The target is Protein DDI1 homolog 2, ubiquitin-like domain, from *Xenopus tropicalis*, and the binder is an antibody Fv.

Target sequence: MLITVYCVRRDLSEVTFSLEVDGDFELENFRALCELESGIPASETLIVYAERPLTNNQRSLASYGLKDGDVVILRQRETPE

Starting binder, heavy chain (H:) and light chain (L:), each numbered sequentially from its first residue: VH: QVQLVQSGAEVKKPGSSVKVSCKASGGTYISITSSWVRQAPGQGLEWMGWINLVYGKTNYAQKFQGRVIITADESSNTAYMELNSLKSEDTAVYYCAKKLLIQIPVGGRRRWELTEIWGQGTMVTVSS VL: DIVLTQTPLSLPVSLGDQASISCRSSQSLLDSDGNNRLHWYLQKPGQSPKLLIYKASNRESGVPDRFSGSGSGTDFTLKISRVEAEDLGVYFCSQRSSGEIGTFGAGTKLELK

This is the structural model for those sequences.
């Protein structure tokens, strides 16, 4: 599946990229690919699909309902005060 | 096609406030940023501020700091700009501009692209 | 504040002419991602502004290929290869850094001789 990733960093700079991944791909591995493209550490990424955060790193992308041609929003977690 | 429709023209007295709305409708989209720009009669363009919906952050030009409030209502796809303590020099056309991720159908496939779309403008006249 | 200086302020043309509009920035607009944060807008008479070129050289969707942008750092140019009647109006350059408020140039009026 081809997934568009719209990424907004903490300073509001942005980058958009596409990843070709298998639906069996675990969220953890998807976060690692997003780190390579965005420069945001995988431990700091918050990924939103269909207005819901993806939080279980061991679930597959397909189990979250991602399909070919979908988009996700990736942002950097804000640091607690 | 996604369109932005702004609220109608307003005539205001000095010292009052105005709240202009900007509604996105049509198509499938995700709102990223809503920005506001004004243009005094016969003059150039001036950025006022924006709201970023990914982080829930706002920023205002120093000239308007303390007088402008930019908000958004995601359930109605509407952004708002409120300008307080109006003066005659605030007479202008006020534009909203949105950055959106829009869904474009291509050969039975869904595609998502960033785009920037502007509203039609709202004339605000401040006179005593 | 970053000042954008456009030249000329008025550009009389005949239809079919090539037109060239300059925008000079008081500071470099090149960001850490390698992008120039300079954009071009057209405002036709009685209409709202429309984005033509983003990040110095990228045409917005639906913009004809007779429009091209170039430049880097502080010096930028918008070119129209063959001016059509629908191209008349005021052209603005604009800059905005991520997280900041942008500025506009004063505008260049493209008008018939």

Every structure and every binding outcome described here was computed, not measured in a laboratory.

The first step made two mutations, H:Tyr55Arg in CDR-H2 and H:Arg110Asn in CDR-H3. H:Tyr55 had packed on the target's Val8, Arg9, Leu12, Arg75 and Glu78, and its side chain had hydrogen-bonded to the backbone of Val8, Arg9, Arg10 and Gln76. H:Arg110 had formed a salt bridge with the target's Asp70. In terms of binding the target, the pair presumably made the binder far inferior to the running best, which remained the starting design. The model gave no dependable placement for the variant, so its new contacts are unknown. One plausible reason is that H:Arg55 brought positive charge towards a target surface already rich in arginine.

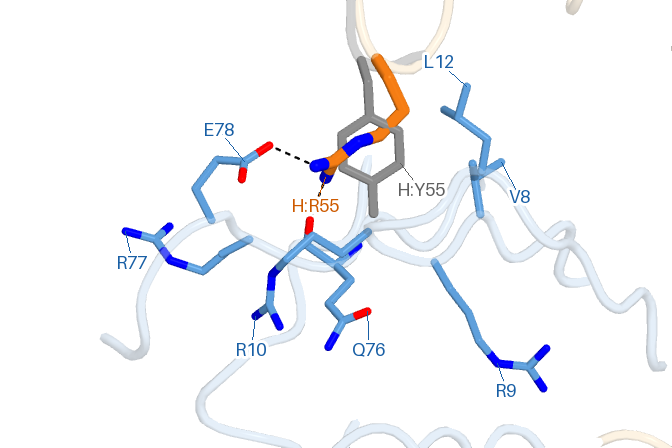
H:Tyr55Arg, with the old side chain in gray, the new one in orange and target residues including Val8, Arg9, Arg10, Leu12 and Glu78 in blue. The close-ups each come from a single predicted structure, whose polar contacts are dashed; only those that persist from model to model count as bonds in the text.

The next step was H:Trp112Thr, in CDR-H3, where the tryptophan had packed on the target's Val71. Following this mutation, the binder was predicted to bind the target about as strongly as before, and the running best was kept. H:Thr112 still packed on Val71 and also reached Thr4. Elsewhere, the backbone of H:Val54 gained a hydrogen bond to Arg75, while H:Tyr55 lost one to the backbone of Arg9. The smaller side chain probably sufficed because contact with Val71 survived.

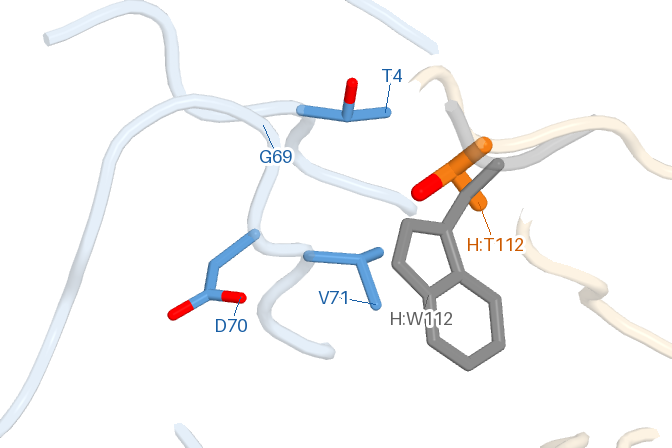
H:Trp112Thr, with the target's Thr4, Gly69, Asp70 and Val71.

Three mutations followed together: H:Leu101Ile and H:Leu114Phe in CDR-H3, and L:Ser98Lys in CDR-L3. Both leucines had packed on the target's Tyr6, and L:Ser98 on its Ser13. Binding of the target by this binder after the three changes was predicted to deteriorate sharply, so none was carried forward. With no reliable pose, the contacts cannot show which change did the harm. L:Lys98 may have been unwelcome, since it set a long, charged side chain near the target's Arg9.

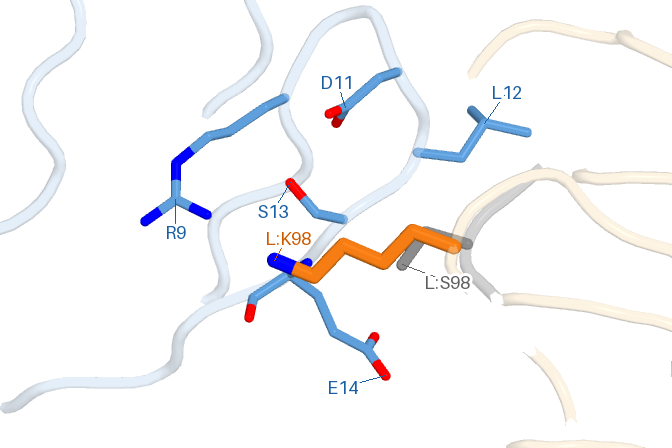
L:Ser98Lys laid onto the earlier design's pose, with the target's Arg9, Asp11, Leu12, Ser13 and Glu14.

The next step combined H:Tyr55Phe, H:Leu101Val and L:Ser98Thr. The running best still had H:Tyr55 with its packing and four backbone hydrogen bonds, H:Leu101 against Tyr6, and L:Ser98 against Ser13. Binder with H:Tyr55Phe, H:Leu101Val and L:Ser98Thr: by prediction, a far weaker hit than the running best, which stood unchanged. The new interface could not be placed with confidence. Phenylalanine lacks tyrosine's hydroxyl and so cannot make side-chain hydrogen bonds, which may have contributed, but the other two mutations share the suspicion.

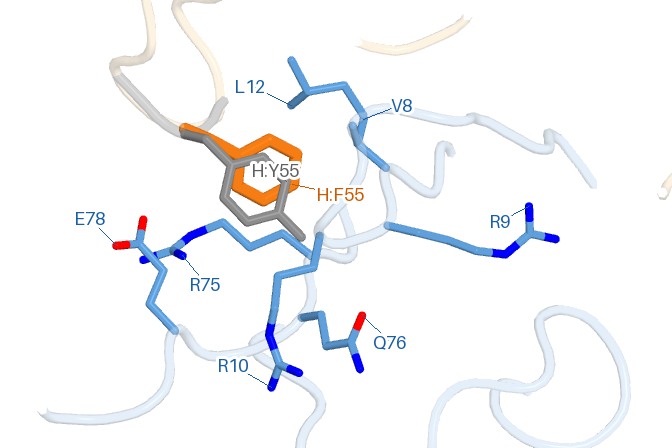
H:Tyr55Phe laid onto the earlier design's pose, with target residues including Val8, Arg9, Arg10, Leu12, Arg75 and Gln76.

H:Ile32Val then changed a CDR-H1 residue that had packed on the target's Tyr6. Introducing this single mutation into the binder was predicted to raise its affinity for the target, and H:Val32 became part of the running best. Valine packed on Tyr6 just as isoleucine had, so the listed contacts do not explain the gain. A slightly smaller side chain may simply have fitted better.

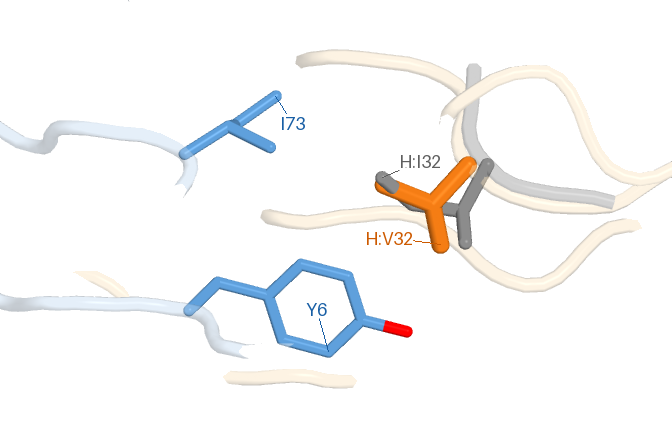
H:Ile32Val, with the target's Tyr6 and Ile73.

On that background came H:Asn52Gly in CDR-H2 and H:Lys99Arg in CDR-H3. H:Asn52 had only grazed the target's Val8 and Leu12, whereas H:Lys99 had formed a salt bridge with its Glu14. Binding of this binder to the target, given both mutations, was predicted to drop steeply, and the running best stayed put. No trustworthy pose came back. Arginine keeps lysine's positive charge, so charge alone is unlikely to explain the loss, and the two changes were never separated.

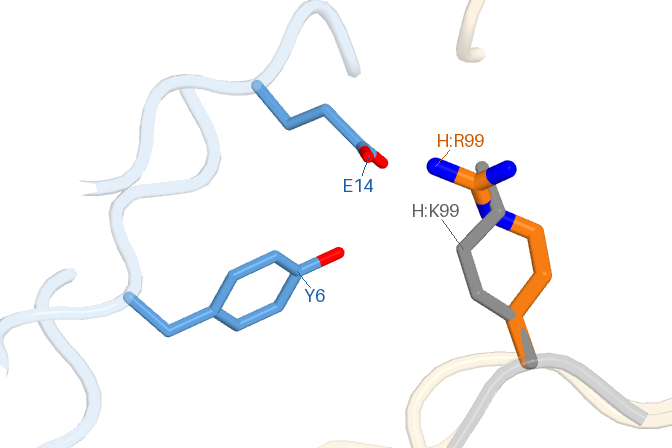
H:Lys99Arg laid onto the earlier design's pose, with the target's Tyr6 and Glu14.

Next, H:Arg109His in CDR-H3 was paired with L:Asp33Asn in CDR-L1. H:Arg109 had bridged to the target's Glu20 and Asp68, and L:Asp33 to its Arg9. In terms of binding the target, the two mutations together presumably made the binder inferior to the running best, and both were dropped. H:His109 kept only a hydrogen bond to Asp68, and L:Asn33 made slight contact with Arg9 and Ser13. Weakened charge pairing on both chains is a likely reason.

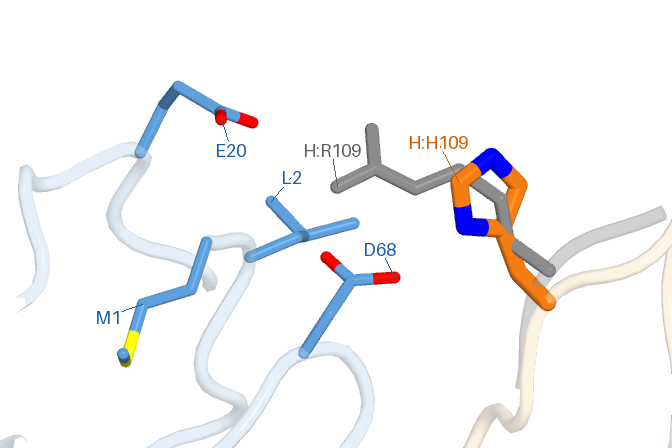
H:Arg109His, with the target's Met1, Leu2, Glu20 and Asp68.

The next step joined H:Val32Ser, H:Val54Ile and H:Arg109Pro. H:Val32 had packed on Tyr6, H:Val54 on the target's Val8, Ile73 and Arg75, and H:Arg109 had its two salt bridges. Following these mutations, the binder was predicted to bind the target more weakly, and the running best was retained. H:Ser32 added a hydrogen bond to Tyr6, and H:Ile54 kept its packing and gained a backbone hydrogen bond to Arg75. H:Pro109, however, merely brushed Asp68, and L:Asp33 lost its bridge to Arg9. The missing salt bridges may have outweighed the gains.

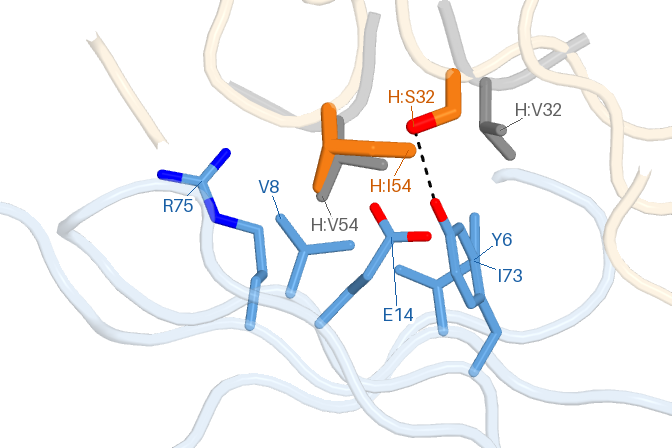
H:Val54Ile and H:Val32Ser, with the target's Tyr6, Val8, Glu14, Ile73 and Arg75.

Then came H:Arg109Ser and H:Arg111Asp in CDR-H3, with L:Gly99His in CDR-L3. H:Arg109 had paired with Glu20 and Asp68, H:Arg111 had lightly touched the target's Leu2 and Ser18, and L:Gly99 its Asp11 and Leu12. Binding of the target by this binder after the three changes was predicted to remain comparable, and none was adopted. Neither H:Ser109 nor H:Asp111 held a steady contact, and L:His99 only skimmed Asp11. H:Ile30 gained packing on Ile73, while L:Ser98 lost Ser13. The contacts do not explain why losing two salt bridges cost so little here.

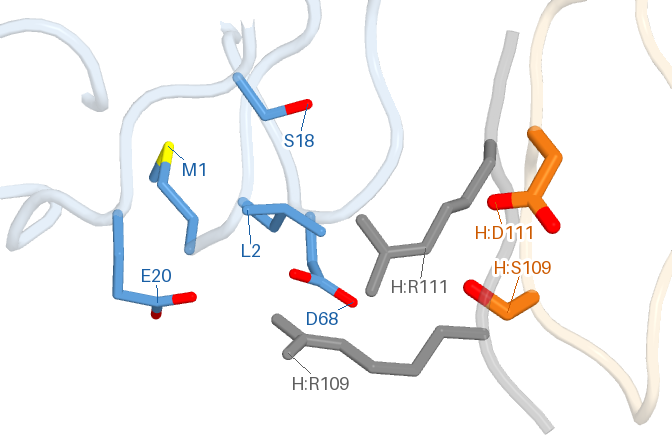
H:Arg109Ser and H:Arg111Asp, with the target's Met1, Leu2, Ser18, Glu20 and Asp68.

H:Leu101Phe, H:Trp112Thr and L:Gly99Ala were tried next. H:Leu101 had packed on Tyr6. H:Trp112 had packed on Thr4 and Val71 and hydrogen-bonded to the backbone of Gly69, and L:Gly99 had made marginal contact with Asp11 and Leu12. Binder with H:Leu101Phe, H:Trp112Thr and L:Gly99Ala: by prediction, a weaker hit than the running best, which was left as it was. H:Phe101 spread over Thr4, Tyr6 and Val71, H:Thr112 kept Gly69 and Val71, and L:Ala99 packed on Leu12. Yet H:Tyr55 lost its hydrogen bonds to Arg9 and Arg10 and its packing on Glu78. Bulky phenylalanine may have gained its own contacts at the expense of others.

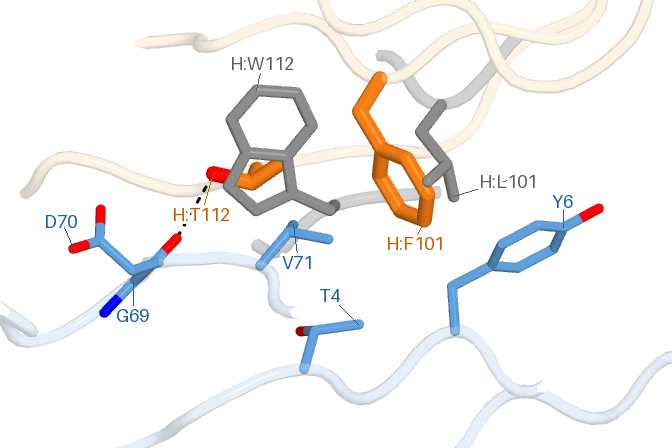
H:Trp112Thr and H:Leu101Phe, with the target's Thr4, Tyr6, Gly69, Asp70 and Val71.

H:Thr33Val altered a CDR-H1 residue with no steady target contact. Introducing it into the binder was predicted to keep its affinity for the target about level, and the mutation was not carried forward. H:Val33 made no steady contact either, which fits the flat result.

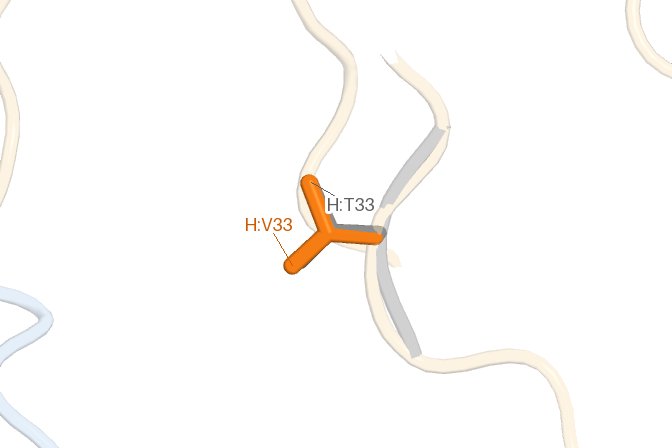
H:Thr33Val, with no target residue close enough to be drawn.

H:Tyr55Arg now returned on the newer background, accompanied by L:Asp33Leu. H:Tyr55 still had its broad packing and four backbone hydrogen bonds, and L:Asp33 its salt bridge with Arg9. Binding of this binder to the target, given both mutations, was predicted to drop steeply, and neither was kept. This time a pose was available: H:Arg55 bridged to Glu78 and hydrogen-bonded to the backbone of Gln76, but lost the other three backbone bonds and lay close to Arg75. L:Leu33 hardly met Arg9. Repulsion between like charges probably contributed.

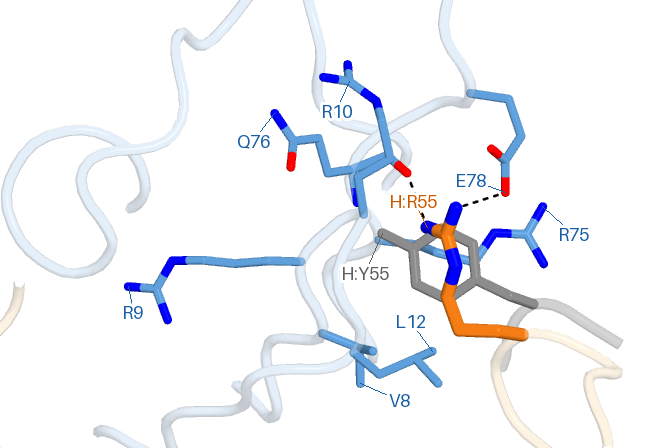
H:Tyr55Arg, made alongside L:Asp33Leu, with target residues including Val8, Arg9, Arg10, Arg75, Gln76 and Glu78.

The following step tested H:Tyr55Arg alone, replacing that same well-connected tyrosine. In terms of binding the target, this mutation presumably made the binder far inferior to the running best, which again held. The pose was too uncertain to read, but the step isolated the change: arginine here was enough for a large predicted loss. Its positive charge near the target's arginines remains the likeliest reason.

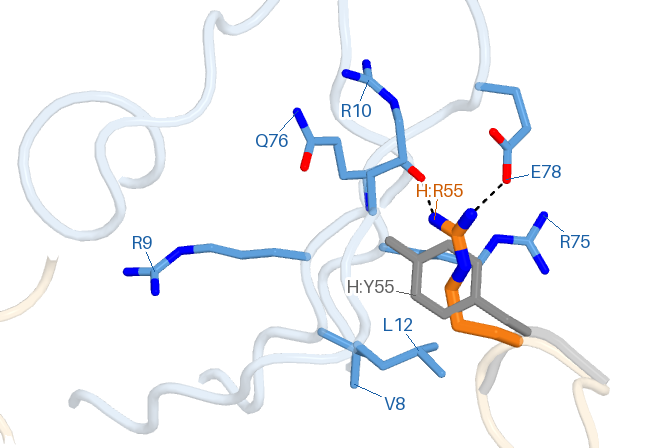
H:Tyr55Arg as a single mutation, with target residues including Val8, Arg9, Arg10, Arg75, Gln76 and Glu78.

Next came H:Ser34Thr in CDR-H1, with H:Arg111Gln and H:Leu114Pro in CDR-H3. H:Ser34 had no steady contact, H:Arg111 had made faint contact with Leu2 and Ser18, and H:Leu114 had packed on Tyr6. Following the three mutations, the binder was predicted to bind the target more strongly, and all three joined H:Val32 in the running best. H:Gln111 packed on Leu2, H:Pro114 kept Tyr6, and H:Lys99 added packing on Glu14. These contacts may have helped, but the contributions were not separated.

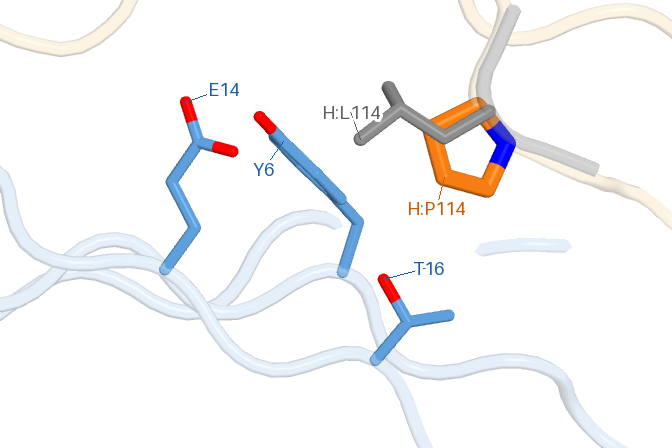
H:Leu114Pro, with the target's Tyr6, Glu14 and Thr16.

H:Ile30Leu, H:Val54Gln and H:Arg109Tyr followed. H:Ile30 had lightly touched Val71 and Ile73. H:Val54 had packed on Val8, Ile73 and Arg75, with a backbone hydrogen bond to Arg75, and H:Arg109 had packed on Leu2 and bridged to Glu20 and Asp68. Binding of the target by this binder after the three changes was predicted to deteriorate sharply, and all were discarded. H:Leu30 packed on Val71 and Ile73, but H:Gln54 lost its packing on Arg75, H:Tyr109 found no steady contact, and H:Gln111 came away from Leu2. Polar glutamine may have suited the greasy Val8 and Ile73 less well than valine.

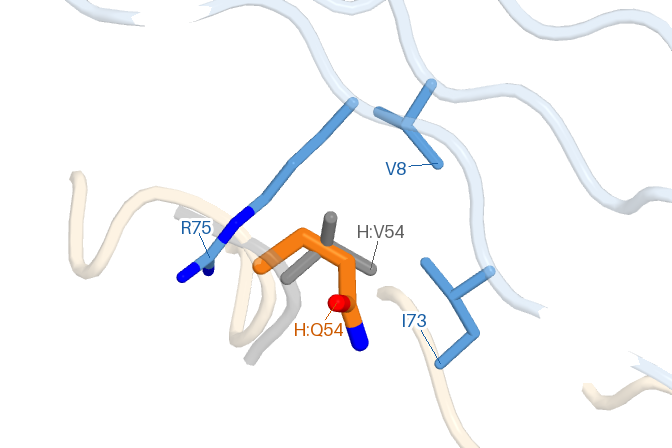
H:Val54Gln, with the target's Val8, Ile73 and Arg75.

H:Tyr29Phe changed another CDR-H1 residue without steady target contact. Binder with H:Tyr29Phe: by prediction, a comparable hit to the running best, which was not altered. H:Phe29 also stayed clear of the target, though H:Pro114 gained packing on Thr16. A hydroxyl lost away from the interface would be expected to matter little.

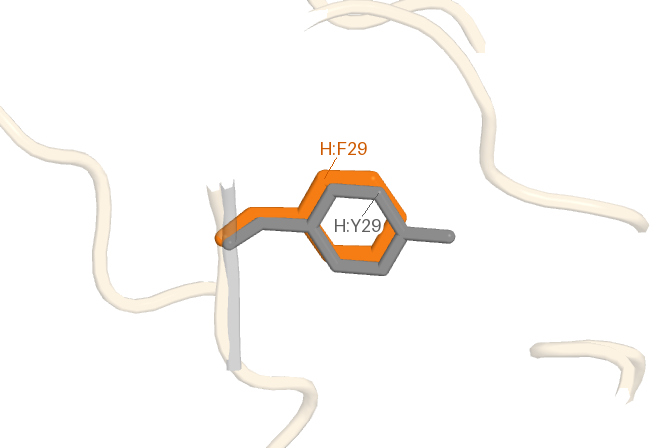
H:Tyr29Phe, with no target residue close enough to be drawn.

H:Thr33Val was then retried with H:Pro105Ile, in CDR-H3. Neither original residue had touched the target steadily. Introducing both into the binder was predicted to raise its affinity for the target, and both entered the running best. The new residues made no steady contact themselves, but H:Arg110 packed on Gly69, H:Gln111 hydrogen-bonded to Ser18, and H:Pro114 packed on Thr16. The effect may therefore be indirect. H:Thr33Val alone had been neutral on an earlier background, which hints at H:Pro105Ile or the combination without settling the matter.

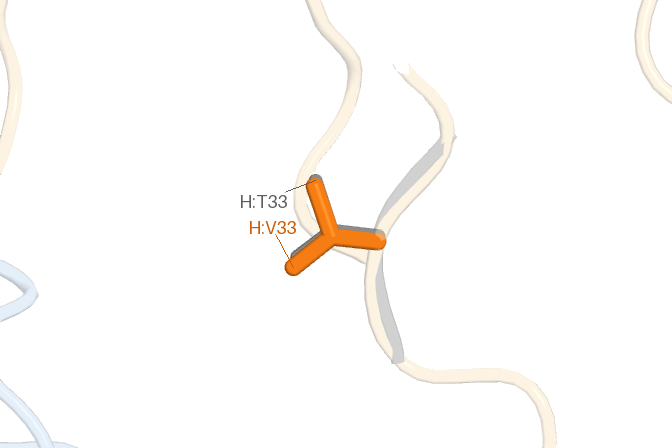
H:Thr33Val, made alongside H:Pro105Ile, with no target residue close enough to be drawn.

The next step brought H:Val32Tyr, H:Leu101Val and H:Arg109Phe. H:Val32 and H:Leu101 had packed on Tyr6, while H:Arg109 had packed on Leu2 and bridged to Glu20 and Asp68. Binding of this binder to the target, given these mutations, was predicted to drop steeply, and none was carried forward. No dependable pose emerged. Bulky tyrosine may have crowded the space valine had filled, but the three effects cannot be told apart.

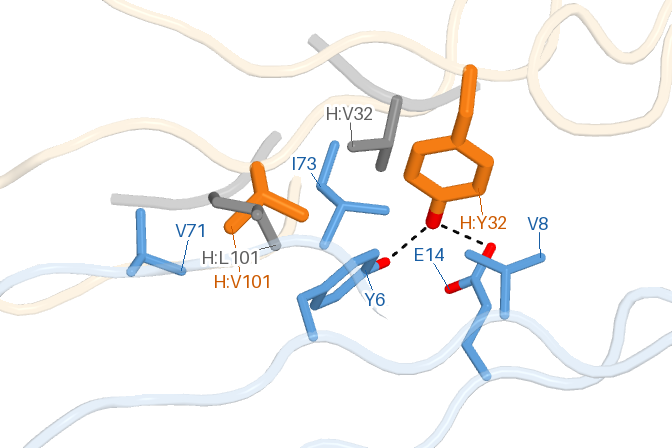
H:Val32Tyr and H:Leu101Val, with the target's Tyr6, Val8, Glu14, Val71 and Ile73.

The overall best was therefore the design carrying H:Ile32Val, H:Thr33Val, H:Ser34Thr, H:Pro105Ile, H:Arg111Gln and H:Leu114Pro, predicted to bind far better than the start.

Best design: VH: QVQLVQSGAEVKKPGSSVKVSCKASGGTYISVVTSWVRQAPGQGLEWMGWINLVYGKTNYAQKFQGRVIITADESSNTAYMELNSLKSEDTAVYYCAKKLLIQIIVGGRRQWEPTEIWGQGTMVTVSS VL: DIVLTQTPLSLPVSLGDQASISCRSSQSLLDSDGNNRLHWYLQKPGQSPKLLIYKASNRESGVPDRFSGSGSGTDFTLKISRVEAEDLGVYFCSQRSSGEIGTFGAGTKLELK

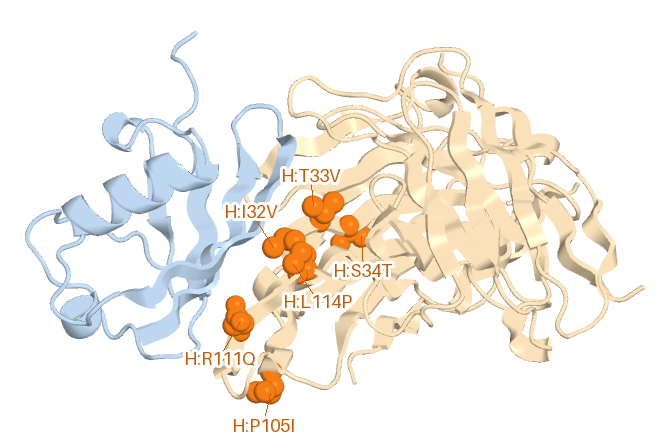
The whole final complex, with the target in pale blue, the binder in pale orange and the side chains that differ from the start as orange spheres.

For this target, the predictions favor keeping H:Tyr55 above all. It combines broad packing with hydrogen bonds to the target's backbone, and arginine there was costly even alone. Phenylalanine failed only in company, so its own cost is unknown.

Around the target's Tyr6, they favor compact, nonpolar side chains: valine at H:32, leucine at H:101 and, in the successful combination, proline at H:114. Only the valine was tested alone. Valine also looks suitable at H:54, against Val8 and Ile73, while glutamine there is doubtful. H:Trp112 makes useful contacts, yet threonine alone was tolerated in the starting design.

Charge should complement the target: basic side chains at H:99 and H:109 face its acidic Glu14, Glu20 and Asp68, and an acidic one at L:33 faces Arg9. The case for H:Arg109 is qualified, because serine there, with two other changes, left predicted binding level. Above all, the predictions advise against placing positive charge at H:55, beside the target's arginines. Positions without direct contact, such as H:105, may still merit testing.